# Substitutions in a nanobody facing a glutaredoxin

The surface covered by this nanobody is built mostly from loops. One runs into the start of a helix at the cysteine-containing motif typical of glutaredoxins, and another, nearby, offers exposed backbone for hydrogen bonding. The target is a glutaredoxin from an unclassified Mesorhizobium, possibly one domain of a larger protein.

Target sequence: MRKIEIYGRQGCTPCANAKKFCAEHGFNFVYRDVIEDPQARAEMLARNPKATTVPQIFIGDTLVGGYAELSGRPLNELQQMIGE

Starting nanobody (VHH, 125 residues): QVQLVETGGGLVQAGGSLRLSCAASGRTFSKYDMAWFRQAPGTEREFVALIDWDGGTVYADSVKGRFVISRDNDKNMAYLQMNSLKSEDTAIYYCGAISPGGSLDFYSPKAYDYWGQGTQVTVSS

Predicted complex (target, then binder):
């Protein structure tokens, strides 16, 4: 089973919306603050070197994108990406 | 295109309060994150506060608890309420607008798409 990983920051409405989306649909997720945690920032940039904004959202090793990309995917596709 | 005009600067005694306003022209104001920066003589322009398009806020440590950023999307206005002013708050204050989406570079003046001309705040002791 793959986790949803959300890299975000304080004062970021789409980051908050991503967490709310996951909670509302019962998706387990891990939230990493990339301003307060330098290791989280380094990991996010290693996984997506082009990132200039947050959130950066991953399911397992797959980059989903930001909130629009997460919330715009069909729920059955998200469930398949997460697995059982 | 967005034009920004700051008002409300002036001379105030230490411990006093002042409210800055940033009026934006353009129908897309609600799509921007808004920020205040300040610049004292001999220094770089420094981040003060940001409010995102949906109301999330970030403050510089030096102003937390004293300054409050807010916005009114119906009036195309951003505000900075400055309380308990100190002499080190003396600066030209600039309003800036940046594309939304949780910019990682929001502390940097270089990330901002639009700027006002600034308004002087002077805190006398």

Residues are numbered sequentially along each chain, without an antibody numbering scheme. At the start, the binder's CDR2 loop meets target T13 and P14, while CDR3 reaches target R9 and the stretch from T52 to V54. Each mutant is made from, and compared with, the best design so far, called the baseline. All structures and effects on binding are computed estimates, and none has been tested experimentally.

## 1. D52→Y

Binder D52, in CDR2, packs against target T13 and hydrogen-bonds to both its side chain and its backbone. With D52→Y, the mutant ranks worse and has no reliably modeled pose. A bulky ring probably cannot reproduce the close polar fit of the short carboxylate.

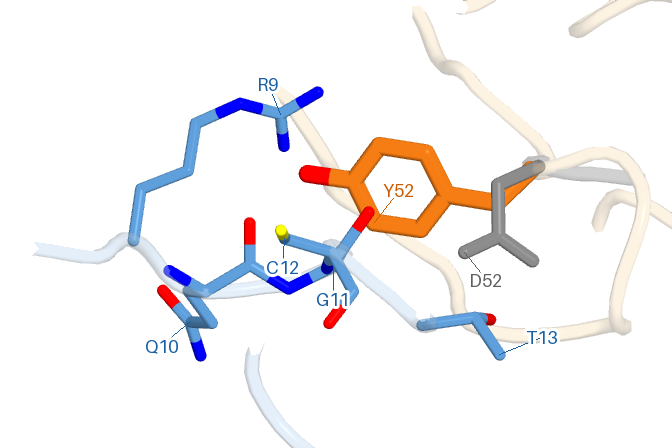
D52→Y overlaid on the earlier pose near target R9 to T13, with the old side chain gray, the new one orange and target residues blue. Throughout, dashed lines are the polar contacts of just the one model drawn; the text goes by what most predictions agree on, which may be fewer bonds.

## 2. F106→V

In CDR3, binder F106 lies against target R9. The substitution F106→V ranks worse, and the model cannot place the binder with confidence. An aromatic face suits arginine's flat, charged end, and valine likely offers too little surface to replace it.

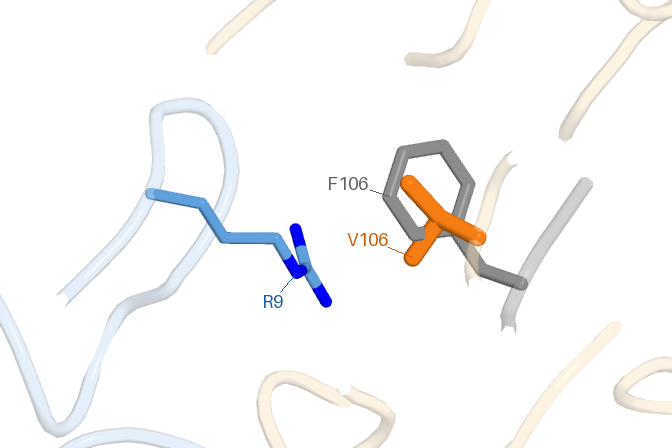
F106→V beside target R9.

## 3. D52→A

D52→A removes the binder carboxylate that hydrogen-bonds to target T13. This mutant ranks worse, with no dependable pose. Since both a small and a large replacement fare poorly, the lost hydrogen bonds are a likelier explanation than crowding alone.

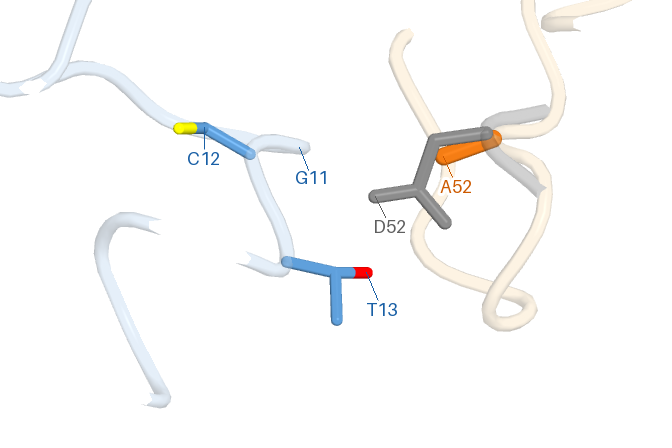
D52→A overlaid on the earlier pose, with target G11, C12 and T13.

## 4. L104→R

Binder L104, in CDR3, rests on target T52, T53 and V54 and makes a backbone-to-backbone hydrogen bond with T52. L104→R ranks far worse. No trustworthy pose emerges, plausibly because a long, charged side chain is ill suited to a spot where leucine makes nonpolar contact.

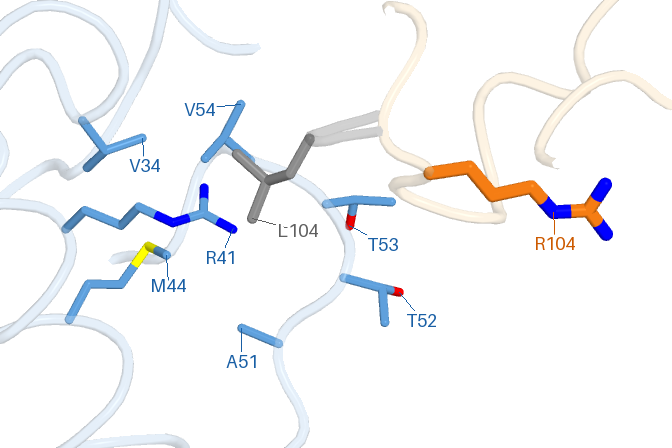
L104→R overlaid on the earlier pose, among target V34, R41, M44 and A51 to V54.

## 5. L50→F

Binder L50, in CDR2, only grazes target G11. After L50→F, the design ranks far worse and its placement is uncertain. So light a contact does not explain the drop, though a larger ring might disturb the packing of the binder's own loops.

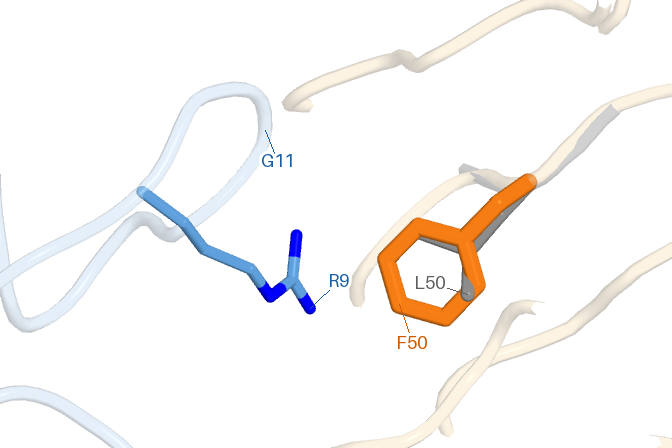
L50→F overlaid on the earlier pose, near target R9 and G11.

## 6. L104→E

L104→E puts an acid in place of the binder leucine that sits on target T52 to V54. The mutant ranks far worse, without a convincing pose. Both signs of charge are now disfavored, which suggests that this position needs a nonpolar side chain.

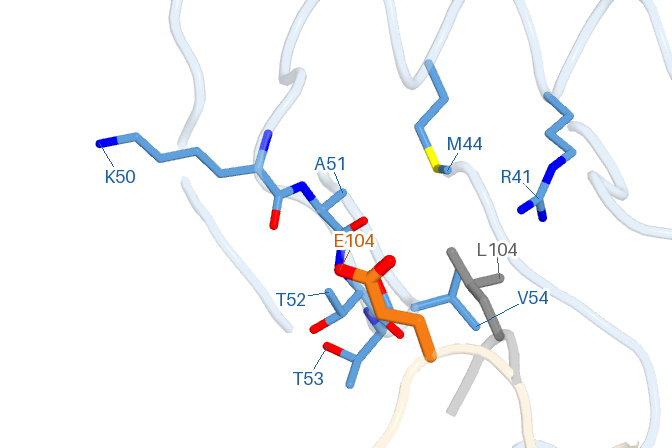
L104→E overlaid on the earlier pose, among target R41, M44 and K50 to V54.

## 7. P100→I

Binder P100, in CDR3, has no consistent contact with the target. With P100→I, the mutant ranks far better and becomes the baseline.

I100 itself only brushes target T53, and the larger changes lie elsewhere. Binder D52 now packs on target G11, binder T57 forms a backbone-to-backbone hydrogen bond with G11, and binder V58 packs on target Q10. Meanwhile, binder W53 loses its packing on target P14, as does binder L104 on target V54. Removing proline's backbone constraint may let CDR3 settle differently, bringing CDR2 closer to the target's loop.

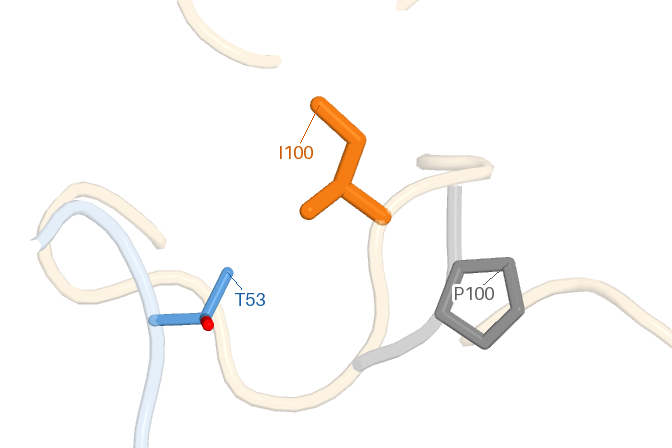
P100→I near target T53, with the old binder overlaid on the new pose.

## 8. G56→N

Binder G56, in CDR2, lightly touches target G11 and T13. G56→N ranks worse, even though N56 packs on G11 and binder L104 regains its contact with target V54. These gains do not explain the result. Perhaps the polar amide is awkward to accommodate so near the target's backbone.

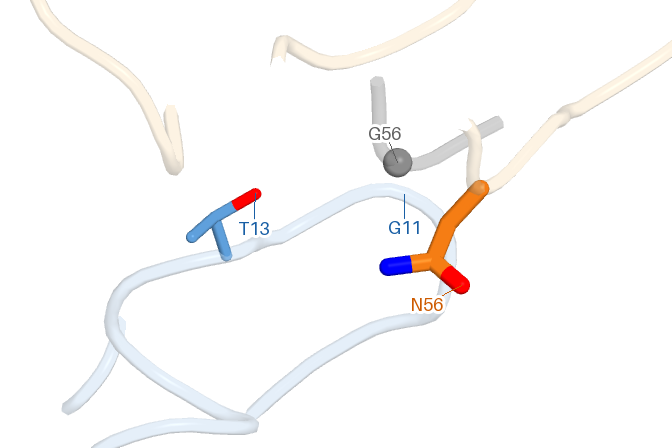
G56→N beside target G11 and T13.

## 9. F106→L

In the current baseline, binder F106 packs on both target R9 and I35. The F106→L mutant ranks far worse, and leucine makes only glancing contact with either. Taken with the valine result, this suggests that hydrophobicity is not enough and that the ring's breadth and flatness matter.

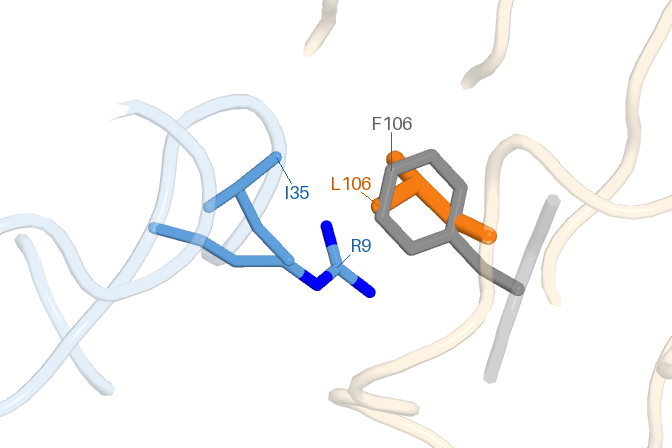
F106→L with target R9 and I35.

## 10. V58→I and S103→A

This mutant combines V58→I in CDR2 with S103→A in CDR3. Binder V58 packs on target Q10 and G11, and binder S103 hydrogen-bonds through its backbone to target R9. Together the substitutions rank better, and both enter the baseline.

I58 and A103 keep the same contacts. Isoleucine may fill the space more fully, and a backbone hydrogen bond has no need of serine's hydroxyl. Neither substitution is tested alone, so the credit cannot be divided.

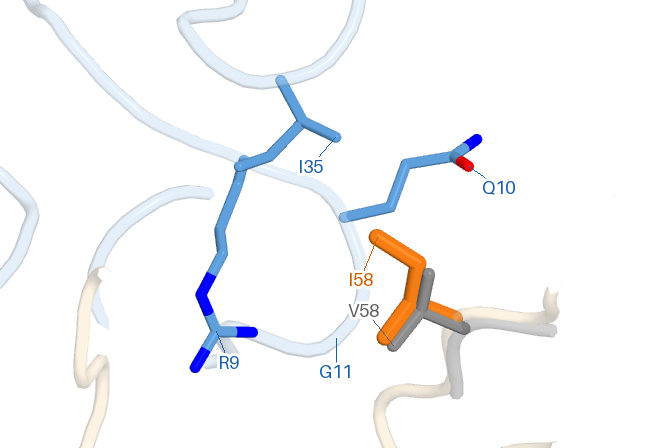
V58→I with target R9, Q10, G11 and I35.

## 11. D52→T and F106→Y

D52→T replaces the binder residue that packs on target G11 and T13 and hydrogen-bonds to T13, while F106→Y adds a hydroxyl to the ring lying on target R9 and I35. The pair ranks far worse and yields no reliable pose. Loss of the carboxylate is a plausible cause, given the earlier mutants at position 52, but tyrosine's own effect is unknown.

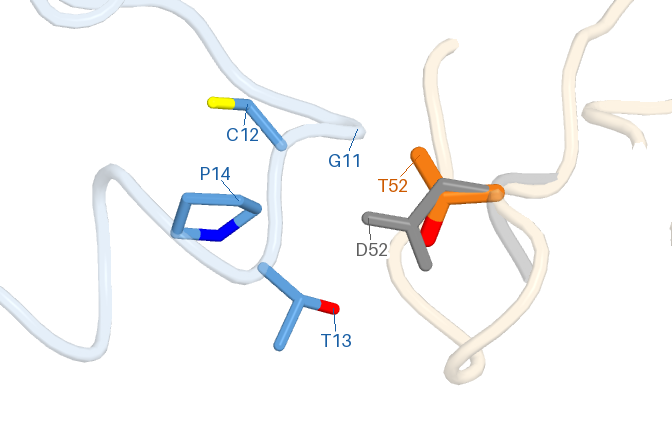
D52→T overlaid on the earlier pose, with target G11 to P14.

## 12. D33→Y

Binder D33, in CDR1, makes only marginal contact with target R9. D33→Y ranks far worse, leaving the pose unresolved. The aspartate may provide a favorable charge near the arginine, or tyrosine may be too large, and the sparse contact cannot distinguish the two.

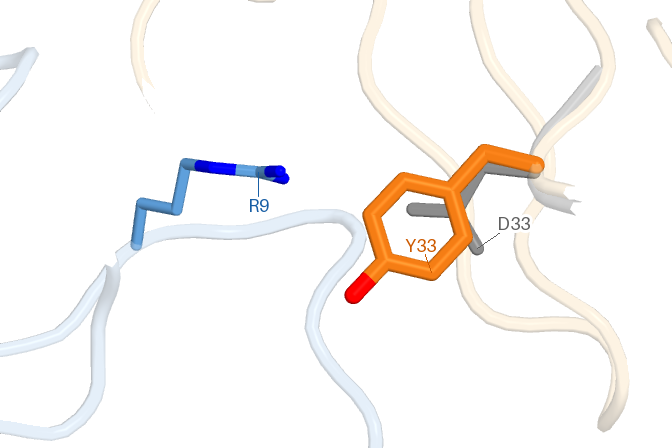
D33→Y overlaid on the earlier pose, near target R9.

## 13. G56→A

G56→A adds a methyl group where the binder's glycine skims target G11 and T13. The mutant ranks better and is carried forward as the baseline. A56 packs on G11, as asparagine did, so that contact alone cannot be the explanation. A methyl probably fills the small gap without the bulk or polarity of an amide.

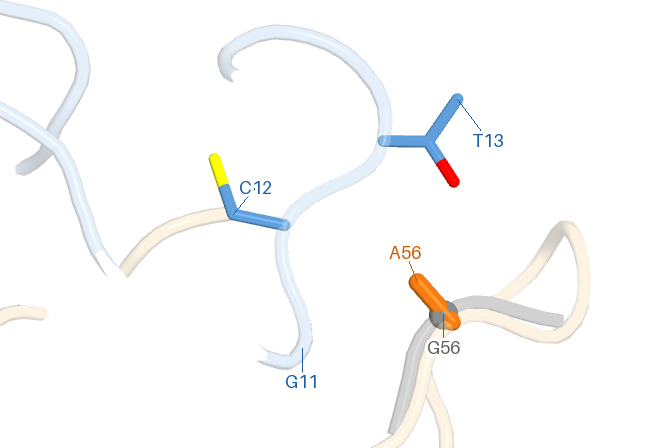
G56→A beside target G11, C12 and T13.

## 14. G101→S

Binder G101, in CDR3, is in faint contact with target T53 and V54. G101→S ranks about the same, so the baseline keeps glycine. Serine retains those light contacts and also grazes target P14, apparently fitting without adding much.

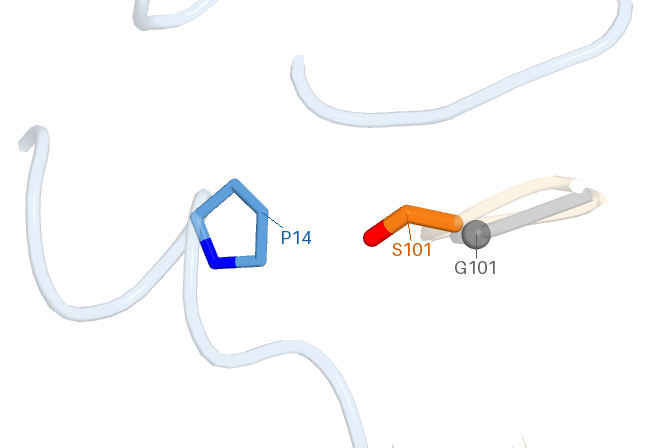
G101→S near target P14.

## 15. T57→P

Binder T57 makes a backbone-to-backbone hydrogen bond with target G11. T57→P leaves the ranking essentially unchanged and is not adopted. The bond survives in P57. Proline has no backbone NH to donate, so the binder presumably contributes its carbonyl oxygen, which both residues possess.

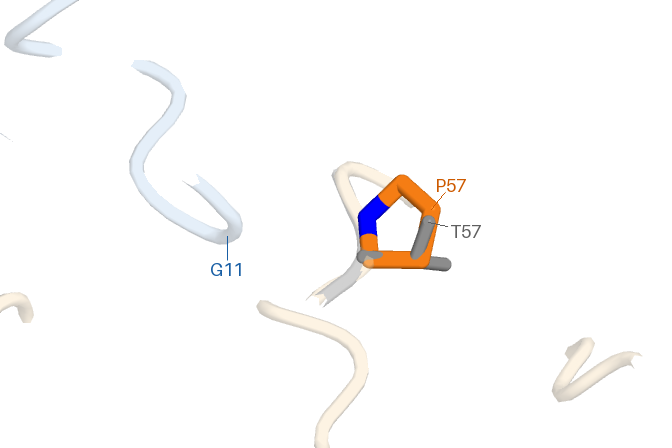
T57→P beside target G11.

## 16. I58→D

Binder I58 packs against target Q10, G11 and I35. With I58→D, the design ranks far worse and has no credible pose. Valine and isoleucine both offer branched hydrocarbon to this patch, whereas aspartate likely gives up that packing and brings a charge next to the target's isoleucine.

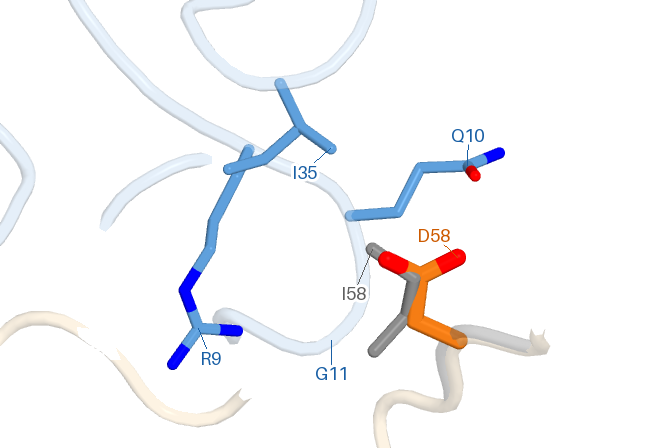
I58→D overlaid on the earlier pose, with target R9, Q10, G11 and I35.

## 17. L50→E

Binder L50 now sits at the edge of contact with target R9 and G11. The L50→E mutant ranks far worse, and the model finds no dependable placement. An arginine nearby evidently does not guarantee a useful salt bridge. Together with the phenylalanine result, this hints that leucine's size and nonpolar character support the binder's local structure.

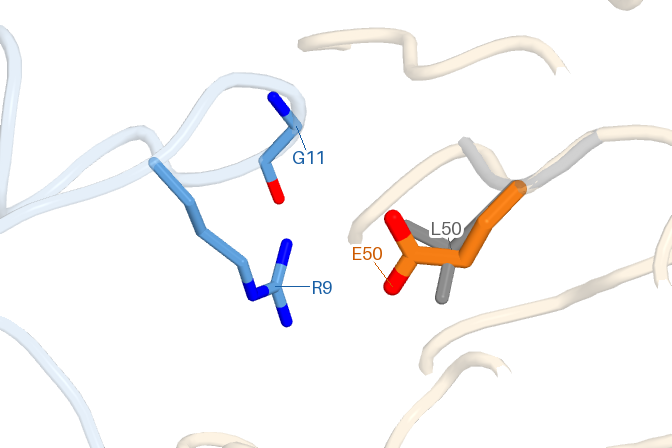
L50→E overlaid on the earlier pose, near target R9 and G11.

## 18. T57→P and G101→S

T57→P and G101→S are combined here, changing the binder residue that hydrogen-bonds to target G11 and the one that brushes target T53 and V54. The double mutant ranks about level with the baseline, which stays in place. P57 keeps the backbone bond and S101 adds a light touch on target P14, just as each does alone, with no sign that they cooperate.

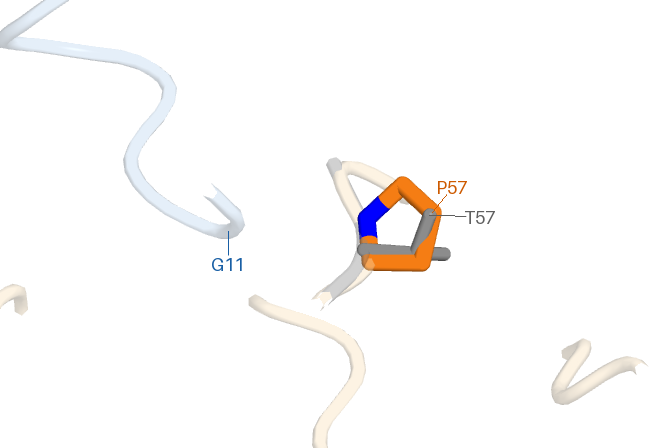
T57→P in the double mutant, beside target G11.

## 19. I100→P

I100→P restores the original proline where the binder's isoleucine grazes target T53. The reversion ranks worse and is dropped. P100 again has no lasting target contact. Isoleucine thus remains preferable after the other substitutions, probably more through the shape of CDR3 than through direct packing.

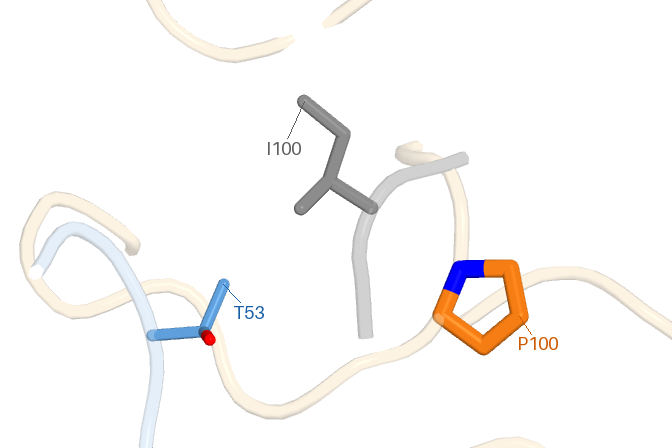
I100→P near target T53.

## The resulting design

The best design overall is mutant 13, which carries G56→A, V58→I, P100→I and S103→A. It ranks far better than the starting nanobody, and its interface is predicted with confidence.

Final sequence: QVQLVETGGGLVQAGGSLRLSCAASGRTFSKYDMAWFRQAPGTEREFVALIDWDGATIYADSVKGRFVISRDNDKNMAYLQMNSLKSEDTAIYYCGAISIGGALDFYSPKAYDYWGQGTQVTVSS

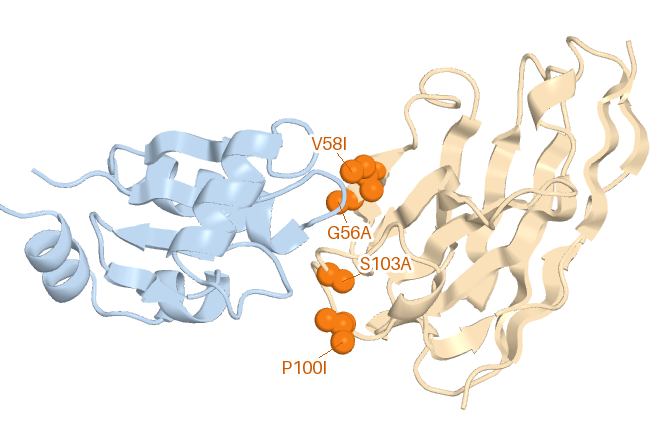
The whole final complex, with the target pale blue, the binder pale orange and side chains that differ from the start as orange spheres.

## What this target wants from a binder

The predictions favor close contact with target R9 to T13. In CDR2, that means aspartate at 52 to hydrogen-bond with target T13, a small alanine at 56 against target G11, and a branched hydrophobic residue at 58 against target Q10, G11 and I35. Binder W53 and D54 also pack on T13, though neither is varied here.

In CDR3, the predictions favor phenylalanine at 106 against target R9 and I35, leucine at 104 against target M44, T52 and T53, and isoleucine over proline at 100. Backbone hydrogen bonds complete the fit, joining binder 57 to target G11, 102 to V54, 103 to R9 and 104 to T52. Positions 57 and 101 tolerate the substitutions tried, with no gain.

The changes to avoid, by these predictions, are charges at 50, 58 or 104, aromatic rings at 33 or 50, asparagine at 56, smaller aliphatic residues at 106, and loss of the aspartate at 52. Binder framework residue D61 lies near the like-charged target E36, a possible repulsion that remains unexplored. Even a lightly touching position, such as 33, 50 or 100, can have a large effect on predicted binding.